The target was the cyanophage baseplate Pam3 plug gp18 domain-containing protein.

Target sequence: MQTIPLQAIPNQRFSVEIAGVDWIFTLKVANQTMFCDIERDGEVLITGIRLVANTPIIPYCYLKQGINLVFLTENDALPWYEEFTKTQSLVYWSNEDGSSANKGGD

Starting nanobody, numbered sequentially along the chain: QVQLVESGGGLVQTGDSLRLSCAASGRSISDFNMGWFRQAPGKERELVAAITQDGSMKYYADFAKGRFTISRDNAKNMLYLRMSSLKPEDTAVYYCAARDLETIAFPAEKIDYWGQGTQVTVSS

Modelled complex:
């Protein structure tokens, strides 16, 4: 797993190049809740997904297309921009690393 | 301990390109996630670009996307920032930054080592 840098600001847009694939993230605040848009190589994958704690962001039907991401928080606190430089981080991993959710039906 | 020294700054015109260099000594930069920050007068220091220890991930702020390219040469112990299509709003002191691998987040307050900075001035 590796961390994607975040700023402690309510609205931000940035790009991340991972293994030649260009990802663009837009984080934004609406009604005291954070949301995300995700683009991959110029294709919009997800628009307006609500950020939640410790839950992979990319639906598994898109997992063949590279990475998944998660907001890691303490005590399952909801992602909130003021904590992005303190207690909360955005991390990613490749699909070949295998998440616990992909280990089969145990 | 690592020491970081930036070079390549200067006065250029809008539309020009510059290549900033950061020479490291004392330790190999292969031990670090590396990045570039900038600070304009009266503004907070902001992340421009970052690159992981092994180069597997590169981050760019929105203003840098498509114009700036971060790269590292671990054999030469160098970090680079190629800046193209420069604008007056890119005028700032640019800082090389290194973070030890204890975590891979790159917020300014958690940077372990800073360079002294190199001035970039873009005239209109």
């Amino acid at each position: 797993m590796q961390t994607i840098p975040l700023q402690a600001i309510p609205n931000q847009r940035f790009s991340v190049e991972i293994a030649g694939v260009d990802w663009i993230f837009t984080l934004k605040v609406a009604n005291q809740t954070m949301f995300c848009d995700i683009e991959r190589d110029g294709e919009v994958l997800i628009t307006g997904i609500r950020l939640v704690a410790n839950t992979p962001i990319i639906p598994y039907c898109y997992l063949k297309q590279g990475i998944n991401l998660v907001f890691l928080t303490e005590n399952d606190a909801l992602p909130w921009y003021e904590e992005f430089t303190k207690t909360q981080s955005l991390v990613y991993w490749s699909n070949e690393d295998g998440s616990s959710a992909n280990k089969g039906g145990d | 301990q690592v020491q970081l020294v930036e070079s390549g700054g200067g006065l250029v015109q809008t539309g020009d390109s510059l290549r900033l260099s950061c020479a490291a000594s004392g330790r190999s930069i292969s031990d670090f996630n590396m990045g570039w920050f900038r600070q304009a007068p009266g503004k907070e220091r902001e992340l421009v670009a970052a690159i992981t220890q092994d180069g597997s991930m590169k981050y760019y702020a929105d203003f840098a996307k498509g114009r700036f390219t971060i790269s590292r040469d671990n054999a030469k112990n160098m970090l680079y920032l190629r800046m193209s299509s420069l604008k007056p709003e890119d005028t700032a002191v640019y800082y090389c930054a290194a973070r030890d691998l204890e975590t891979i987040a790159f917020p300014a307050e958690k940077i372990d080592y800073w360079g002294q900075g190199t001035q970039v001035t873009v005239s209109s």

Every structure and outcome described here comes from computation, and none was measured.

In step 1, Lys58→His in the binder's CDR2 was predicted to weaken binding sharply. Lys58 had rested against the target's Glu17, and the two backbones had shared a hydrogen bond. With histidine, the model could not place the binder reliably. Since a backbone bond needs no particular side chain, the loss may have come from giving up lysine's reach or its positive charge beside an acidic residue. The starting design remained the current lead.

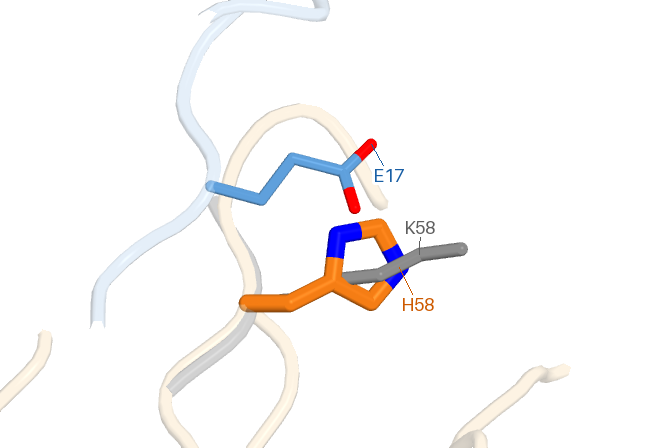
Lys58→His laid onto the earlier design's pose near the target's Glu17, with the old side chain gray, the new one orange and target residues blue. Each close-up shows one of several predicted models, with close polar atoms joined by dashes; the description keeps to bonds found in a majority of the models.

Step 2 tried Ile104→Met in CDR3, and the predicted binding improved over the current lead. Isoleucine had lain against the target's Gln2 and Thr3, whereas methionine met Pro5. An unbranched, flexible side chain probably reached that nonpolar ring more easily. Met104 was carried forward.

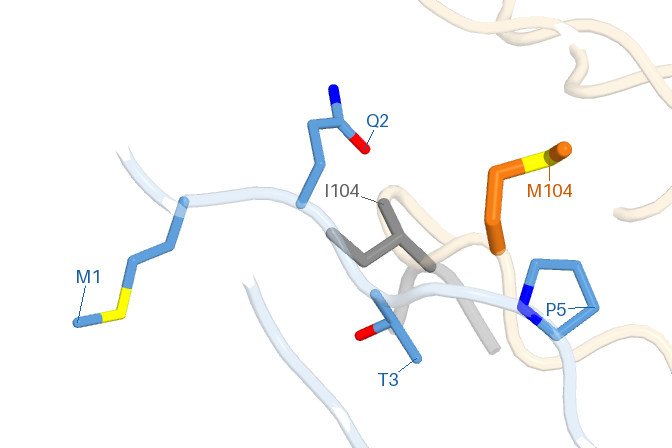
Ile104→Met with the target's Met1, Gln2, Thr3 and Pro5.

Relative to the current lead, Lys58→Val in step 3 seemed strongly to disfavor the modelled complex and was dropped. No dependable binding arrangement emerged. Valine suits extended backbones, but it is short and uncharged, so it probably could not replace lysine alongside the target's Glu17.

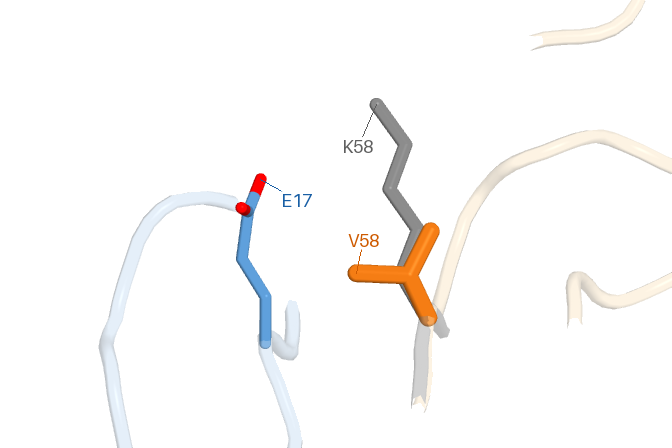
Lys58→Val laid onto the earlier design's pose, with the target's Glu17.

After Tyr59→Ser in step 4, modelled binding fell steeply, and the current lead stood. This CDR2 tyrosine had covered the target's Pro5 and Phe14, both good partners for an aromatic ring. Serine kept a hydroxyl but offered almost no nonpolar surface, which may explain why the binder no longer had a well-defined position.

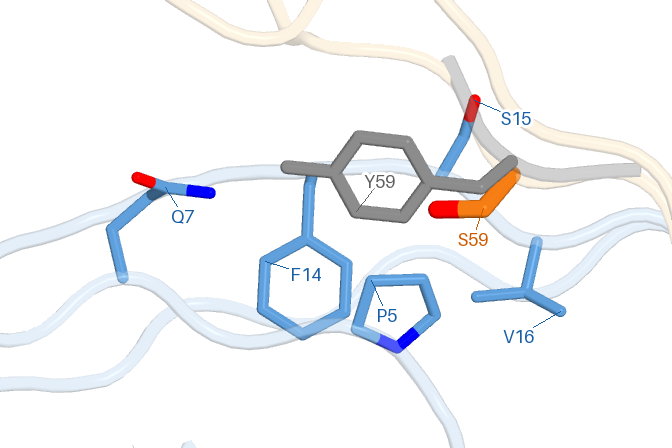
Tyr59→Ser with the target's Pro5, Gln7, Phe14, Ser15 and Val16.

Step 5 compared Thr52→Ser, also in CDR2, with the current lead, and the two were predicted to be about equivalent. Threonine had leaned on the target's Gln2, which serine only grazed, and the binder's Met57 lost contact with the target's Ile18. Neither contact appeared essential. Thr52 stayed.

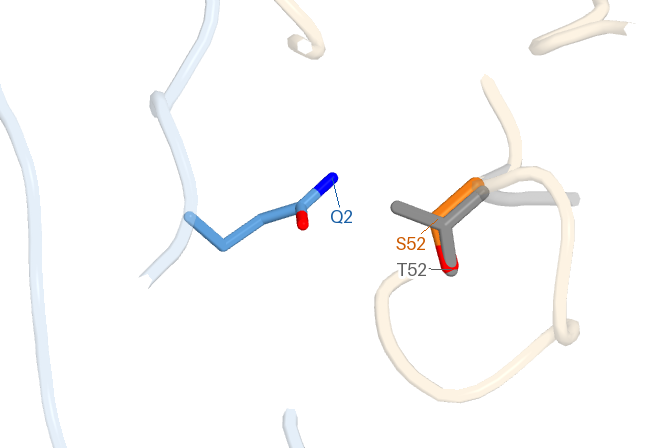
Thr52→Ser with the target's Gln2.

In step 6, Tyr59→Trp appeared to improve predicted binding. Tryptophan preserved the packing against the target's Pro5 and Phe14 and added a hydrogen bond to the Pro5 backbone. The indole likely suited this site because it combines a broad aromatic face with an NH that can donate to a carbonyl. The current lead now carried Trp59 and Met104.

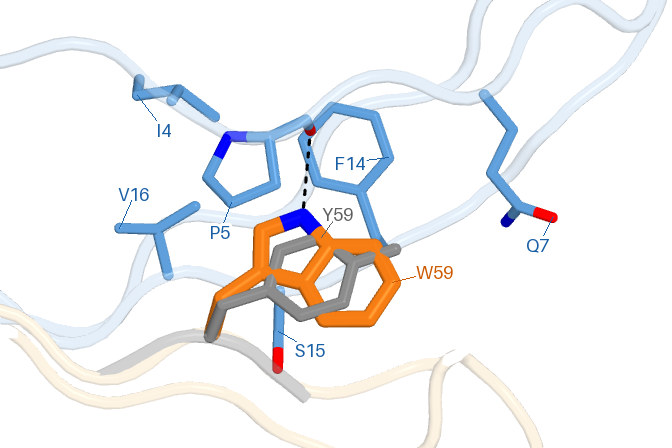
Tyr59→Trp with the target's Ile4, Pro5, Gln7, Phe14, Ser15 and Val16.

Pro107→Phe, tested in CDR3 in step 7, had little effect on predicted binding and was not kept. Like proline, phenylalanine touched only the target's Thr85, so the larger ring found no new partner. Elsewhere, a backbone hydrogen bond between the binder's Asp62 and the target's Arg13 disappeared.

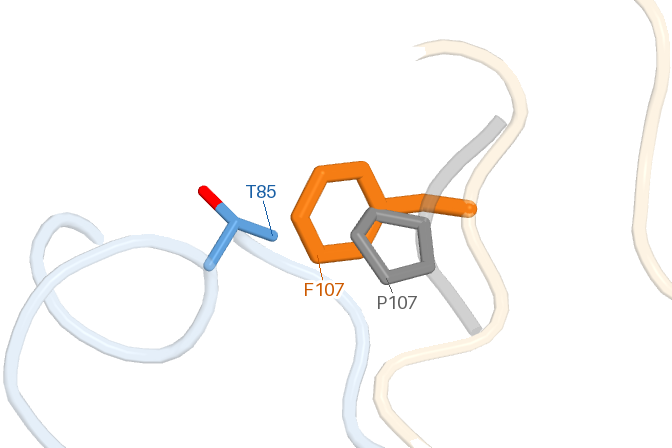
Pro107→Phe with the target's Thr85.

For Thr103→Asp in step 8, the prediction was essentially unchanged from the current lead. This CDR3 threonine had made no lasting contact, while aspartate packed against the target's Thr3 and hydrogen-bonded to it. The new bond may only have repaid the cost of drawing a carboxylate away from water. Thr103 was retained.

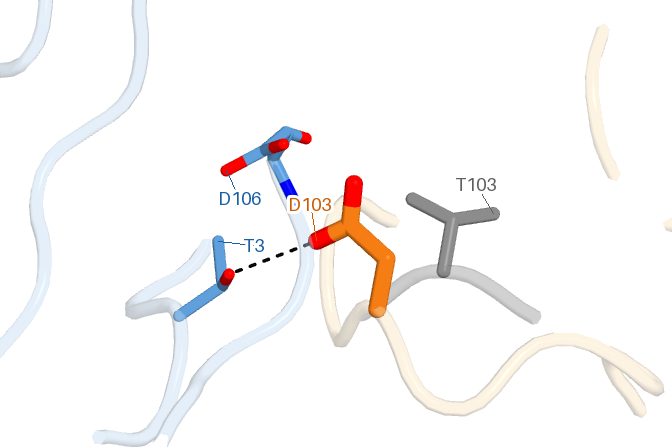
Thr103→Asp with the target's Thr3 and Asp106.

Relative to the current lead, Ala105→Gln + Pro107→Phe in step 9 seemed to favor the modelled complex. Ala105 had brushed the target's Thr3, and glutamine made no persistent contact. Phe107, however, now spread across the target's Leu6, Gln7, Phe84 and Thr85, a partly hydrophobic patch suited to its ring. The binder's Met57 also picked up the target's Ile4.

Because Phe107 alone had been neutral, Gln105 may have helped indirectly by changing how CDR3 sat. It was never tested alone, so its own effect remained unresolved. Both substitutions entered the current lead.

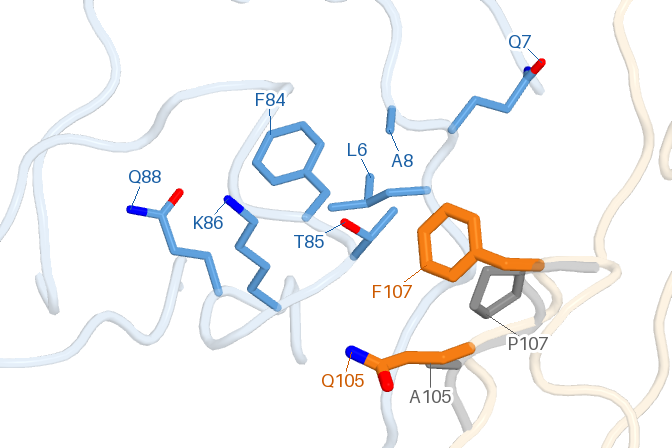
Ala105→Gln + Pro107→Phe with the target's Leu6, Gln7, Ala8, Phe84, Thr85, Lys86 and Gln88.

With Trp59→Phe + Gln105→Trp in step 10, computed binding moved downward, and the pair was set aside. Phe59 still covered the target's Pro5 and Phe14 but had no donor for the Pro5 backbone. Trp105 reached the target's Thr3, Thr85, Lys86 and Ser89, and the binder's Met104 gained a backbone hydrogen bond to the target's Gln2.

Meanwhile, the binder's Phe107 left the target's Phe84, and the binder's Lys110 lost a hydrogen bond to the target's Thr85 backbone. The new contacts evidently did not compensate, though the cost could not be assigned to either substitution.

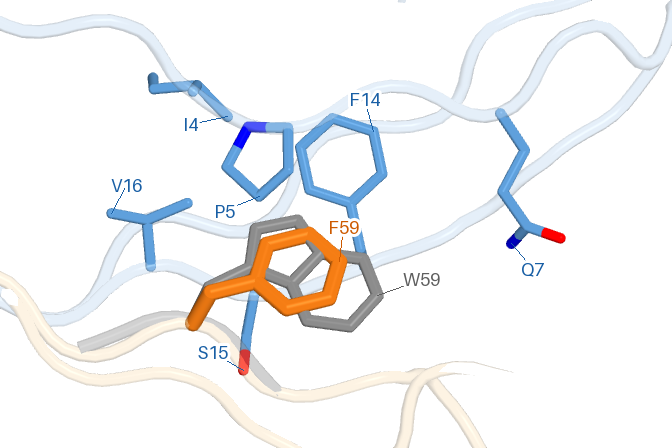
Trp59→Phe with the target's Ile4, Pro5, Gln7, Phe14, Ser15 and Val16.

Step 11 set Leu101→Ser in CDR3 against the current lead and returned a roughly equal prediction, so Leu101 stayed. Neither side chain held a steady contact with the target, yet the loop's other contacts shifted. The binder's Glu102 and Met104 gained backbone hydrogen bonds to the target's Gln2, and the binder's Phe106 met the target's Pro5.

In exchange, the binder's Phe107 lost the target's Leu6 and Phe84, and Lys110 lost its bond to the target's Thr85. CDR3 seemed able to trade one set of contacts for another.

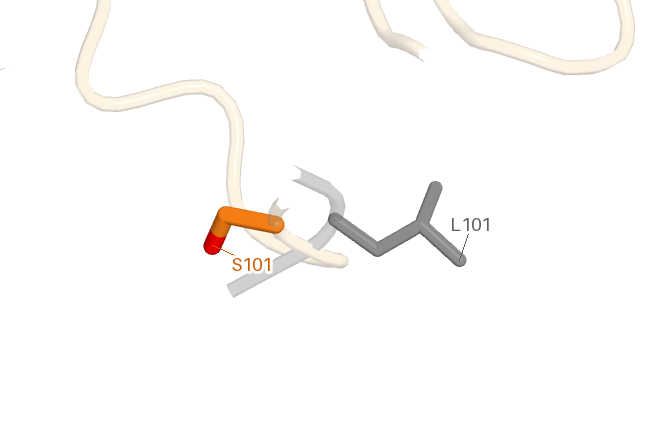
Leu101→Ser, with no target residue near enough to be drawn.

In step 12, Ala50→Leu + Phe107→Val appeared to impair predicted binding, and neither substitution was kept. Leucine gave position 50 in CDR2 a new contact with the target's Pro5. Valine only skimmed the target's Leu6 and Thr85 and no longer reached Gln7 or Phe84. Losing the ring's coverage was a plausible cause, but an unfavorable effect of Leu50 could not be excluded.

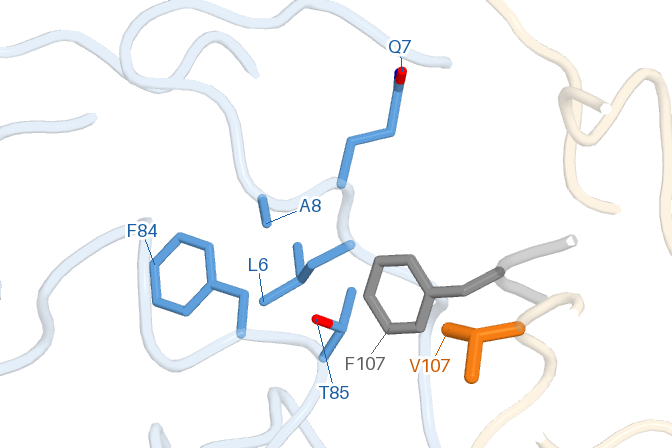
Phe107→Val with the target's Leu6, Gln7, Ala8, Phe84 and Thr85.

Trp59→Thr in step 13 was predicted to weaken binding severely, leaving the current lead in place. As with serine, the model found no trustworthy placement for the binder. Threonine's extra methyl group was apparently no substitute for a ring spanning the target's Pro5 and Phe14.

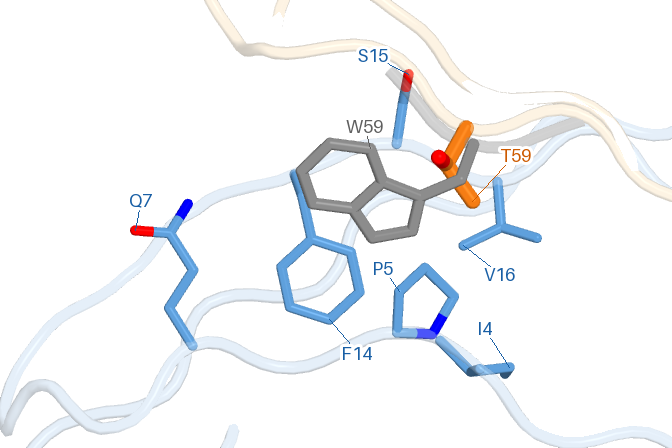
Trp59→Thr with the target's Ile4, Pro5, Gln7, Phe14, Ser15 and Val16.

For Lys58→Trp in step 14, predicted binding came out far below that of the current lead, so Lys58 stayed. The complex was again too uncertain for its contacts to be read. Histidine, valine and tryptophan differ widely in size, which suggested that lysine's charge or flexibility mattered beside the target's Glu17, although no salt bridge was seen there.

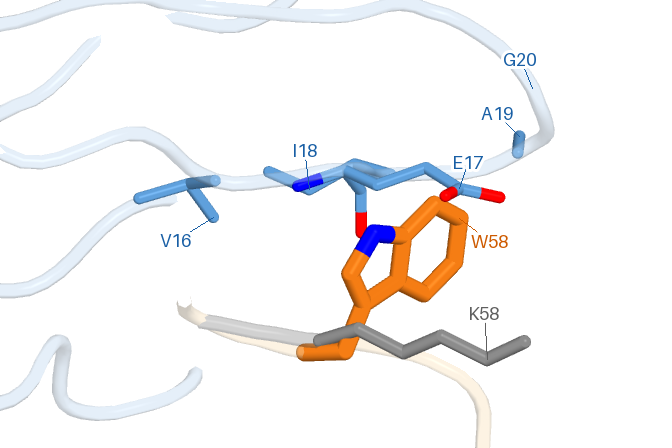
Lys58→Trp laid onto the earlier design's pose, with the target's Val16, Glu17, Ile18, Ala19 and Gly20.

Relative to the current lead, Met57→Glu in step 15 seemed heavily to disfavor the modelled complex and was discarded. This CDR2 methionine had nestled among the target's Ile4, Val16, Ile18 and Tyr92. Glutamate kept Val16 and Tyr92 and hydrogen-bonded to the tyrosine, but lost both isoleucines.

The binder's Ser56 gained a backbone hydrogen bond with the target's Ala19, while its Phe107 and Lys110 lost their holds on the target's Phe84 and Thr85, respectively. Placing a charge in a hydrophobic patch probably cost more than the new hydrogen bonds returned.

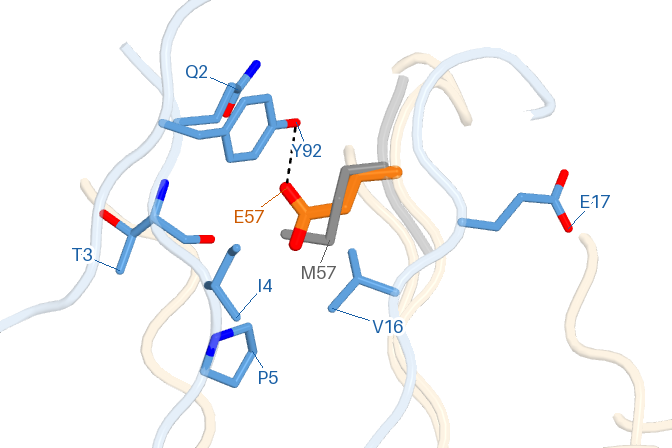
Met57→Glu with the target's Gln2, Thr3, Ile4, Pro5, Val16, Glu17 and Tyr92.

After Trp59→Tyr + Phe107→Thr in step 16, modelled binding declined, and the current lead was unchanged. Tyrosine still lay against the target's Pro5 and Phe14 but lacked the backbone hydrogen bond. Thr107 touched only the target's Thr85, and the binder's Lys110 lost its bond to that residue. The result agreed with tryptophan's advantage in step 6, though the smaller side chain at 107 may also have contributed.

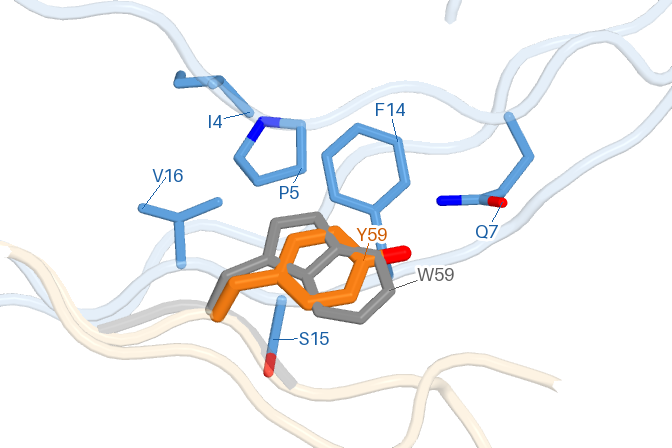
Trp59→Tyr with the target's Ile4, Pro5, Gln7, Phe14, Ser15 and Val16.

The best design overall was the one from step 9, carrying Tyr59→Trp + Ile104→Met + Ala105→Gln + Pro107→Phe. It was predicted to bind far better than the starting nanobody, with a confidently modelled interface.

Final sequence: QVQLVESGGGLVQTGDSLRLSCAASGRSISDFNMGWFRQAPGKERELVAAITQDGSMKWYADFAKGRFTISRDNAKNMLYLRMSSLKPEDTAVYYCAARDLETMQFFAEKIDYWGQGTQVTVSS

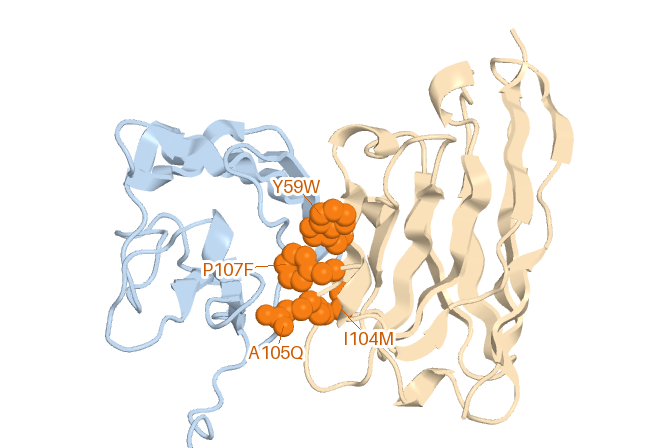
The whole final complex, with the target pale blue, the binder pale orange and the side chains that differ from the start as orange spheres.

The predictions favored a binder anchored by positions 57 to 59. Position 57 suited hydrophobic methionine against the target's Ile4, Val16, Ile18 and Tyr92, and position 58 suited lysine beside the target's Glu17. Position 59 called for an aromatic ring over the target's Pro5 and Phe14, preferably tryptophan with its hydrogen bond to the Pro5 backbone.

The binder's framework extended this contact: Tyr60 paired backbones with the target's Ser15, and Asp62 and Lys65 formed salt bridges with the target's Arg13 and Asp22, respectively. These positions were never varied, so their importance was untested.

In CDR3, the predictions favored flexible, nonpolar Met104 against the target's Thr3 and Pro5, and the combination of Gln105 with an aromatic Phe107 covering the target's Leu6, Gln7, Phe84 and Thr85. Binder positions 52, 101 and 103 each tolerated the one substitution tried.

The clearest things to avoid were a negative charge at 57, replacing Lys58 with a branched or ring-bearing residue, and small polar side chains at 59. Smaller residues at 107 were also suspect, though they were tried only alongside other substitutions. Added contacts alone did not reliably improve predicted binding.